# Nanobody mutations against a beta-hydroxyacyl-ACP dehydratase

The target is a beta-hydroxyacyl-ACP dehydratase from Chromatiaceae, possibly a single domain of it. Enzymes of this family take part in fatty acid synthesis. The site combines a strand, helical segments and neighbouring loops, and the binder is a 121-residue nanobody.

Target sequence: MTQQASIKIPADHPAFTGHFPGRPILPGVVLLDEAARCIAGALSLGPEPLWEISRLKFLRPALPGDQLDLRWSTTAAGDIRFRIERAGEALAEGVLRDATP

Starting nanobody: QVQLQESGGGLVQAGGSLRLSCAASGRTSSTYSMGWFRQAPGTEREFVAAISSNGRITYYADSVKGRFTISIDKAKNTVYLQMNSLKPEDTAVYYCAAFADGFSRDSAKYWGQGTQVTVSS

Predicted starting complex, target first:
Amino acid sequence: MTQQASIKIPADHPAFTGHFPGRPILPGVVLLDEAARCIAGALSLGPEPLWEISRLKFLRPALPGDQLDLRWSTTAAGDIRFRIERAGEALAEGVLRDATP
Amino acid sequence: QVQLQESGGGLVQAGGSLRLSCAASGRTSSTYSMGWFRQAPGTEREFVAAISSNGRITYYADSVKGRFTISIDKAKNTVYLQMNSLKPEDTAVYYCAAFADGFSRDSAKYWGQGTQVTVSS
């Protein structure tokens, strides 16, 4: 079953500081962390799961003020396939696995 | 400026284990995601493993999944690579990297000097 959520990237997100002067972009790992938190909340996983990533692509950077669409589905093996888009264009996609001990 | 210093390399027999360390220092060093690449003679430097700065996201090359574990000690600003079940194919110079963005070789902003790992049959 495919699930979805919206992610708003605040224009004043702290991760833009120094990254980069005159050209703010959200670090790709920060974007992953935003998506993983959203998925963890939707699935009622405990606080701060440990994630292992497979099949990761960063296609476009997220920018200040972006409104992003996050979609994900859980495989039969329990892995989570996700895709993050801005107006239909992919920013990132990959597979997460909850590796919390 | 971020400086990276690797340690823990050496000679080990196939099936053995080693633990590599990478200490990061310098202004803003704690904000970078960190990882490991390796390079064998006559090959390109290849991705091994990476970990986010908060320690909650890990990523492994397929060739090392299940054998290698990356971790971080945030208090020491040090990243570790525990390498188990080593194979002769794992022989390489292992480089620590700090990433400006993502986990790719092209997003690595700072590199260590490398530490040799040699796995004998």
């Amino acid at each position: 079953m495919t699930q979805q959520a919206s992610i708003k990237i605040p224009a004043d997100h702290p991760a833009f500081t120094g990254h980069f002067p005159g050209r703010p972009i959200l670090p790709g790992v920060v974007l992953l962390d935003e998506a993983a938190r959203c998925i963890a909340g939707a699935l009622s996983l405990g606080p701060e799961p440990l994630w292992e990533i497979s099949r990761l692509k960063f296609l476009r950077p997220a920018l200040p003020g972006d409104q992003l669409d996050l979609r994900w589905s859980t495989t039969a093996a329990g892995d989570i396939r996700f895709r993050i888009e801005r107006a239909g264009e992919a920013l990132a996609e990959g597979v997460l696995r909850d590796a919390t001990p | 400026q971020v400086q990276l210093q690797e340690s823990g390399g050496g000679l080990v027999q196939a099936g053995g284990s080693l633990r590599l360390s990478c200490a990061a220092s310098g202004r803003t060093s704690s904000t970078y995601s960190m990882g490991w690449f390796r390079q064998a003679p006559g090959t390109e430097r290849e991705f091994v493993a990476a970990i986010s700065s908060n320690g909650r996201i890990t990523y492994y090359a397929d060739s090392v999944k299940g054998r290698f574990t990356i971790s971080i000690d945030k208090a020491k600003n040090t990243v570790y690579l525990q390498m188990n079940s080593l194979k002769p194919e794992d022989t390489a110079v292992y480089y620590c990297a700090a990433f400006a963005d993502g986990f790719s070789r092209d997003s690595a902003k700072y590199w260590g000097q490398g530490t040799q790992v040699t796995v004998s049959s």

Nothing here is measured: every structure and binding outcome is a computed prediction. Numbering runs sequentially along each chain, without an antibody scheme. Each round mutates the current lead, the best design so far, and is compared with it.

## CDR2 and CDR3 at the strand and loops

What does Y59F do in the nanobody's CDR2? Predicted binding is weaker. Y59 rests against target I53 and S54, and with phenylalanine the complex cannot be modelled reliably. Only a hydroxyl is removed, so polarity on the ring may matter, though no hydrogen bond accounts for it.

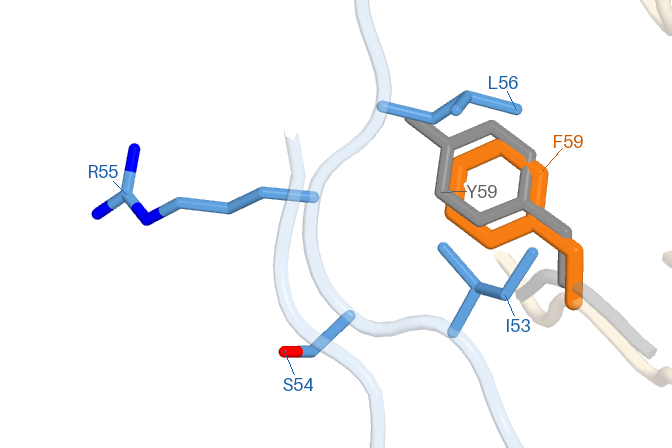
Y59F near target I53, S54 and L56, with the old side chain gray, the new one orange and target residues blue. Throughout, dashed lines are the polar contacts of just the one model drawn; some don't hold up in repeat predictions, and the text doesn't count them.

How does Y59L fare together with A100G in CDR3? The pair is predicted to destabilize the complex. Originally Y59 lies against the target strand and the backbone of A100 hydrogen-bonds to target H19; the mutant has no dependable binding position. Losing the ring or loosening the loop could be responsible.

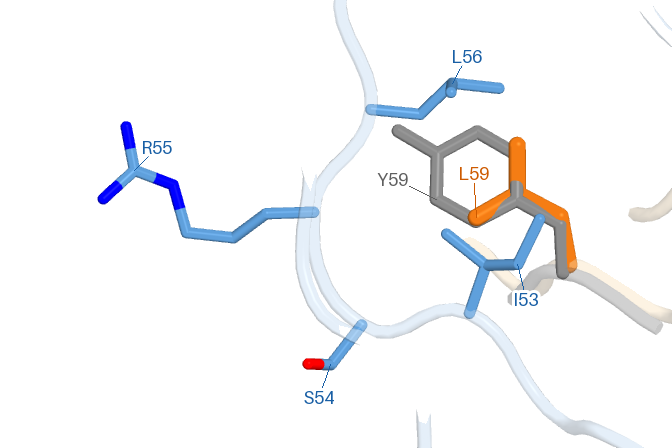
Y59L beside target I53, S54, R55 and L56.

What happens with A100T alone? Predicted binding is about the same, so the lead stays. The backbone hydrogen bond to target H19 gives way to faint contact with H19 and P27, while nanobody T31 gains contact with target A15. These shifts may offset each other.

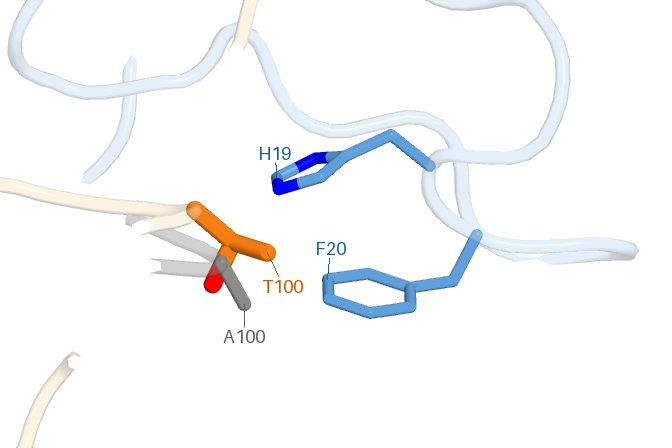
A100T beside target H19 and F20.

Does S52A in CDR2 make a difference? Predicted stability hardly changes. Serine only grazes target V29, and alanine makes no lasting contact. The salt bridge from nanobody R56 to target E48 also disappears, suggesting that neither it nor the serine hydroxyl is essential here.

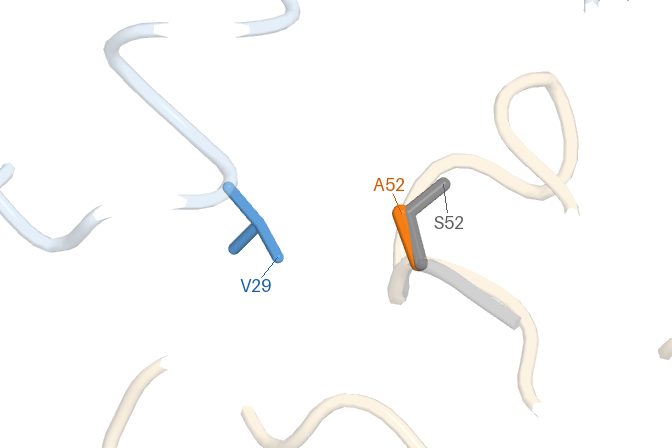
S52A near target V29.

What follows from D101Q in CDR3? Predicted binding is weaker. D101 sits against target H19 and P27 and hydrogen-bonds to the backbone of G28. With glutamine, no trustworthy arrangement of the complex emerges; the longer side chain may not fit this spot.

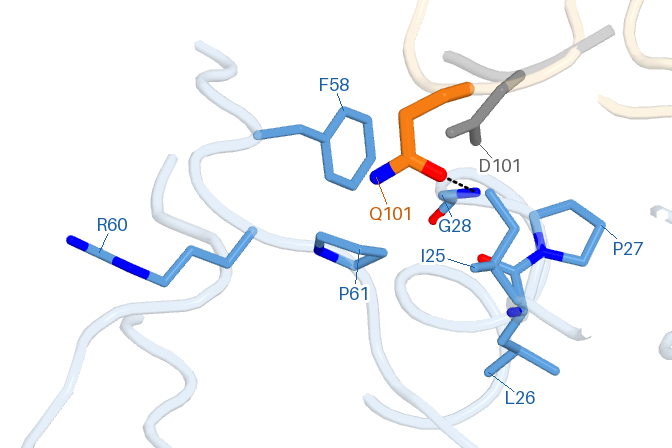
D101Q near target I25, L26, P27, G28 and F58.

And D101G, which removes that side chain? Predicted binding is essentially unchanged. Glycine gives up the aspartate's contacts and only brushes target P27, G28 and V29. The position seems to tolerate empty space better than extra bulk.

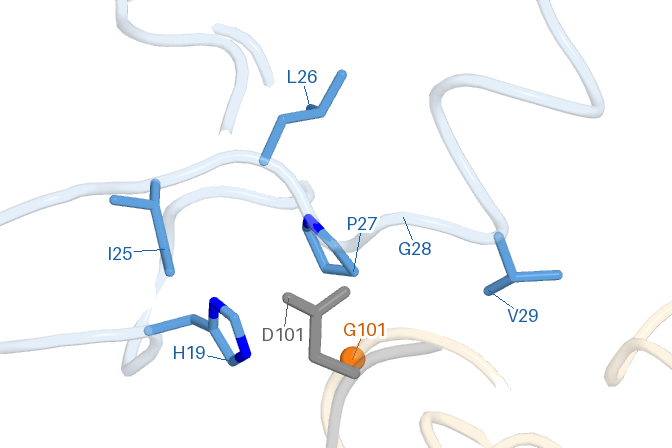
D101G near target H19, P27, G28 and V29.

What does F99L do, nearby in CDR3? Predicted binding is much stronger, and this becomes the current lead. Neither residue contacts the target steadily. However, nanobody T31 now meets target A15 and V30, and D101 gains a backbone hydrogen bond with target G28 while leaving P27. The smaller leucine may let the surrounding loops settle differently.

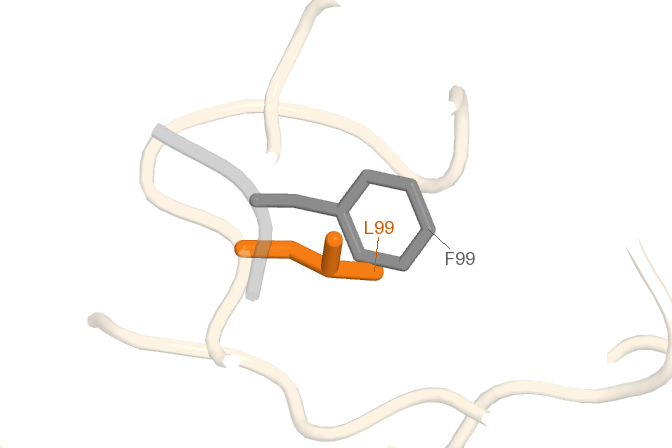
F99L, with no target residue close enough to be drawn.

## The strand edge and the helix beside it

How does the complex respond to T58V in CDR2? The mutation is predicted to stabilize it and is kept. Both residues form backbone hydrogen bonds with target W51 and I53. Valine loses threonine's additional bond to the W51 backbone but packs against target E52. Both side chains are beta-branched, which suits a strand, so the gain may come from the added nonpolar contact.

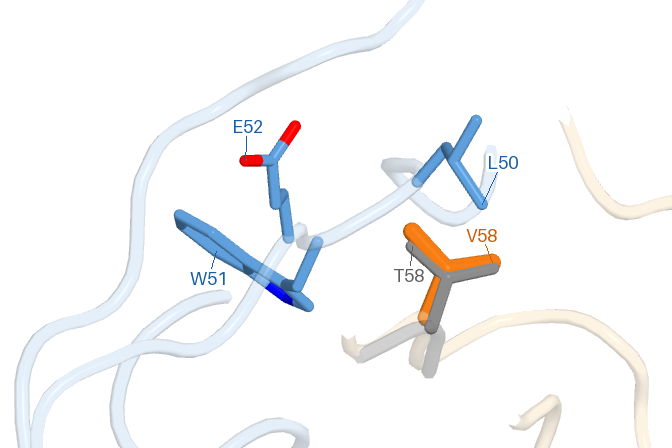
T58V beside target L50, W51 and E52.

What about R56S, also in CDR2? Predicted binding is weaker. Serine keeps the backbone pairing with target W51 but loses arginine's packing and salt bridge with E48. Nanobody S52 gains a hydrogen bond to target D33, and I57 reaches target A36. In this lead, those gains apparently fail to replace the arginine's contacts.

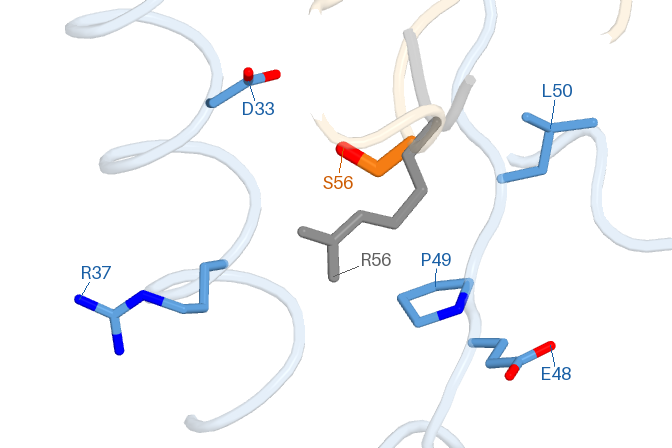
R56S near target D33, R37, E48 and P49.

## CDR3 and CDR1 around the target helix

What is the effect of D101V? It is predicted to destabilize the complex. Valine retains the backbone bonds with target G28 and V29 and touches F20, but cannot make aspartate's side-chain bond to the G28 backbone. Since glycine was tolerated earlier, a branched, nonpolar group in this polar spot is a likelier cause than the lost bond alone.

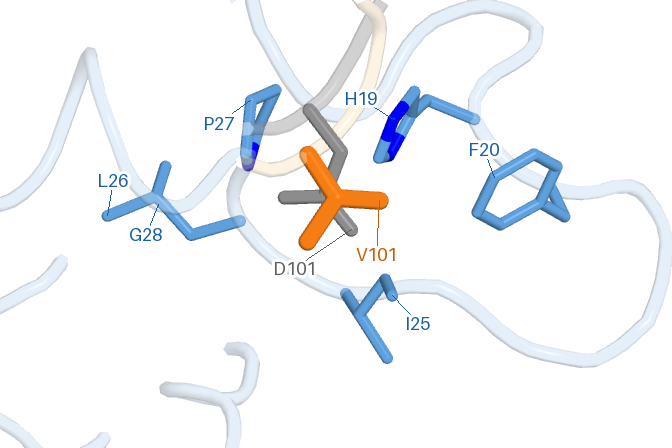
D101V near target H19, F20, P27 and G28.

Where does S33A in CDR1 take the design? Predicted binding is stronger, giving a new lead. Serine scarcely reaches target V29, whereas alanine packs against it, plausibly because a methyl suits valine better than a hydroxyl does. Nanobody S52 also gains a hydrogen bond to target D33, and I57 meets target A36. Nanobody R56 trades its salt bridge with target E48 for a bond to that residue's backbone.

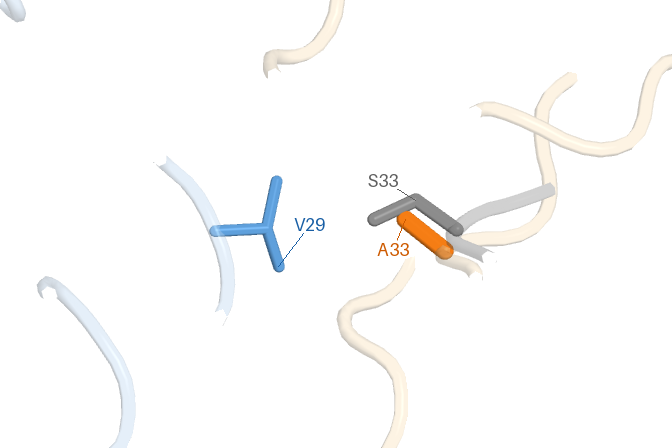
S33A beside target V29.

## Both ends of the site

What happens when R56S and A100T are combined? Together they are predicted to stabilize the complex, and both are carried forward. Serine gives up arginine's contacts with target E48 and P49, keeps the W51 pairing and hydrogen-bonds to target D33. Threonine preserves the backbone bond to target H19. Nanobody Y32 gains contacts with target A15, P27 and V29, while T31 loses its packing and S52 its bond to D33.

Neither mutation helped alone in earlier leads, so neither can take the credit. The salt bridge is already absent from this lead, which may make arginine cheaper to replace.

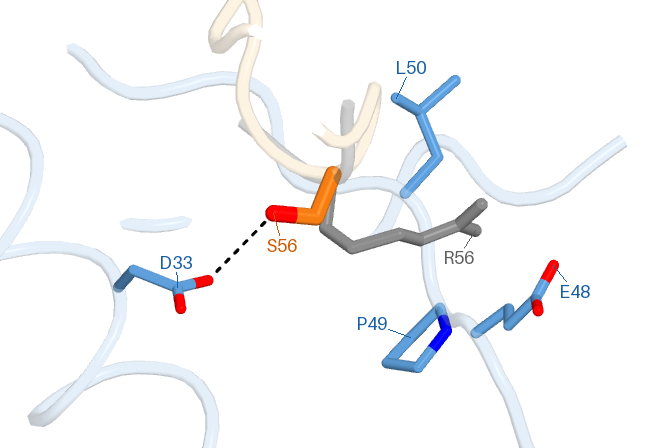
R56S near target D33, E48, P49 and L50.

How does N54Y in CDR2 turn out? Predicted binding is weaker. Asparagine hydrogen-bonds to target D33, while tyrosine merely lies against it. Nanobody S52 regains its bond to D33 and I57 adds packing, but T100 and D101 lose their bonds to target H19. A compact hydrogen-bond donor probably suits the carboxylate better than a bulky ring.

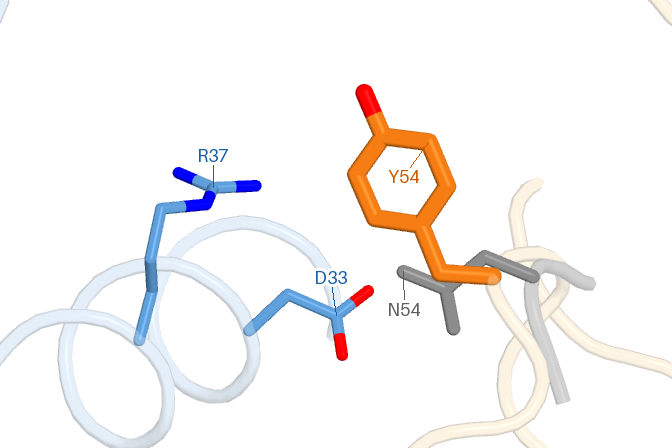
N54Y beside target D33 and R37.

What does F103I do in CDR3? It is predicted to destabilize the complex. Phenylalanine covers a hydrophobic patch formed by target V29, L32 and L56, whereas isoleucine makes no sustained target contact. Nanobody D101 also loses its bond to target H19. Being nonpolar is apparently insufficient without the ring's reach.

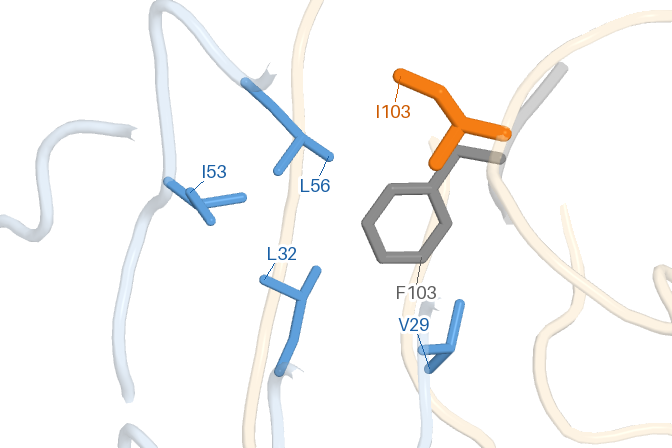
F103I near target V29, L32, I53 and L56.

## CDR2 along the strand

Does S56T change anything? Predicted binding stays level, and serine remains in the lead. Threonine makes the same hydrogen bond to target D33 and the same backbone pairing with W51. The hydroxyl is preserved, and the extra methyl seems to matter little.

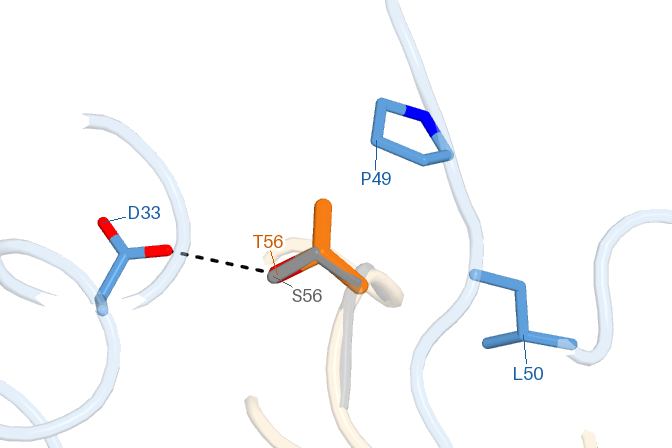
S56T near target D33, P49 and L50.

What comes of I57L next door? Predicted stability is about the same, and isoleucine stays. Leucine keeps the packing against target L32 and I53 and adds D33 and W51. Either shape appears to fill this largely hydrophobic space, so more contacts need not mean stronger predicted binding.

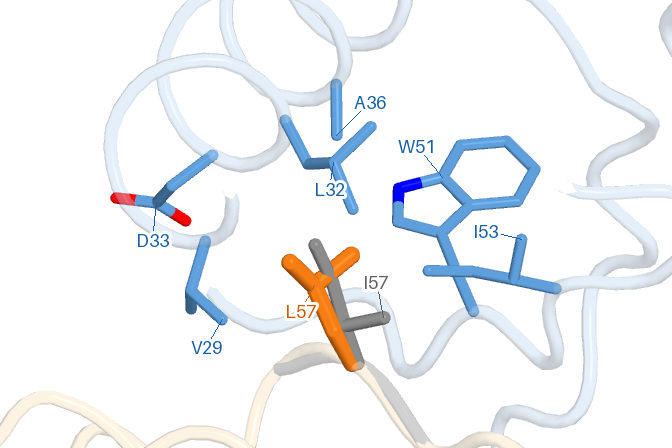
I57L near target L32, D33, W51 and I53.

How do G55Q and Y59D fare as a pair? Predicted binding is weaker. Glutamine, like glycine, hardly touches target L50. Aspartate keeps tyrosine's contact with target I53 but loses L56, and nanobody D101 loses its contacts with target H19 and P27, although V58 gains one with target L50. A charge beside hydrophobic residues may be costly, but so may losing glycine's flexibility.

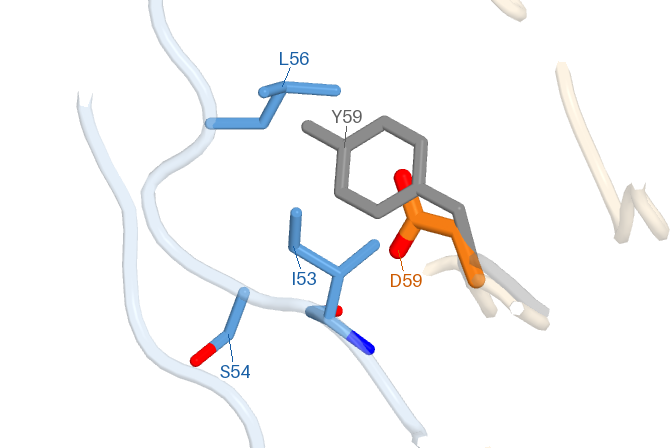
Y59D beside target I53, S54 and L56.

And Y59H by itself? It leaves predicted binding much as it was, and tyrosine is retained. Histidine loses contact with target L56 but still packs against I53 and adds a hydrogen bond to its backbone. Nanobody D101 loses its bond to target H19. Alongside the earlier substitutions, this suggests that a ring with a polar group suits position 59.

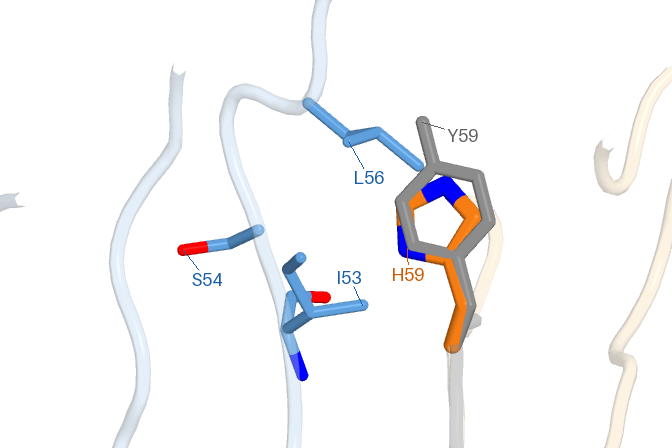
Y59H beside target I53, S54 and L56.

## CDR1 across the helices

What does Y32V do in CDR1? Predicted binding is little changed, so the lead stands. Tyrosine spans target A15, P27, V29 and V30, while valine reaches only P27 and V29. Nanobody D101 also loses its H19 bond and P27 contact. The contacts do not explain why these losses cost so little.

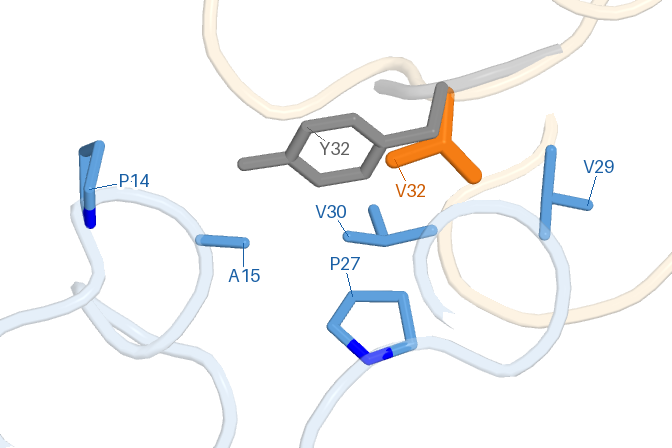
Y32V near target A15, P27, V29 and V30.

## What this target favors

The best design carries S33A, R56S, T58V, F99L and A100T. Its interface is modelled with confidence, and its predicted binding is much stronger than that of the starting nanobody.

Best design: QVQLQESGGGLVQAGGSLRLSCAASGRTSSTYAMGWFRQAPGTEREFVAAISSNGSIVYYADSVKGRFTISIDKAKNTVYLQMNSLKPEDTAVYYCAALTDGFSRDSAKYWGQGTQVTVSS

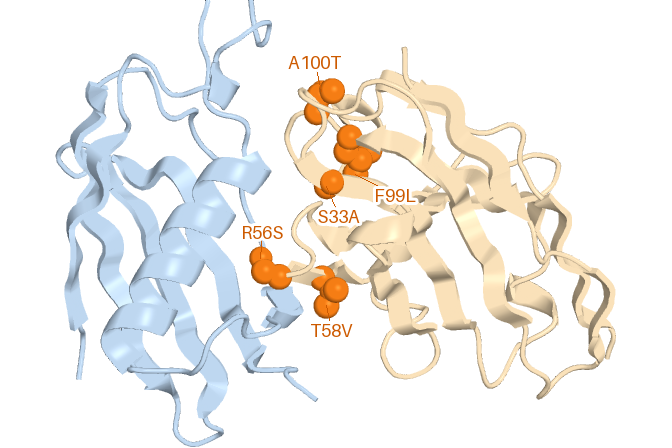
The whole final complex, with the target pale blue, the nanobody pale orange and side chains that differ from the start as orange spheres.

Along the target strand, the predictions favor backbone pairing from nanobody positions 56 and 58 to target W51 and I53, with valine at 58 against target E52. Nanobody position 57 accepts isoleucine or leucine, and 59 accepts tyrosine or histidine. Target D33 is best met by compact donors: asparagine at nanobody position 54 and, alongside the other retained mutations, serine or threonine at 56.

Around target V29, the predictions favor nonpolar contact from nanobody A33 and F103, whose ring also covers target L32 and L56. Position 32 tolerates tyrosine or valine. Nanobody T100 and D101 hold target H19 and the G28–V29 backbone, though glycine at 101 was tolerated in the starting design. Leucine at 99 brings the only large single-round gain in predicted binding, without steadily touching the target.

The predictions argue against glutamine or valine at nanobody position 101, tyrosine at 54, isoleucine at 103 and phenylalanine at 59. They also caution against judging a mutation outside its context, since R56S weakens predicted binding alone in one lead yet belongs to a favorable pair in another.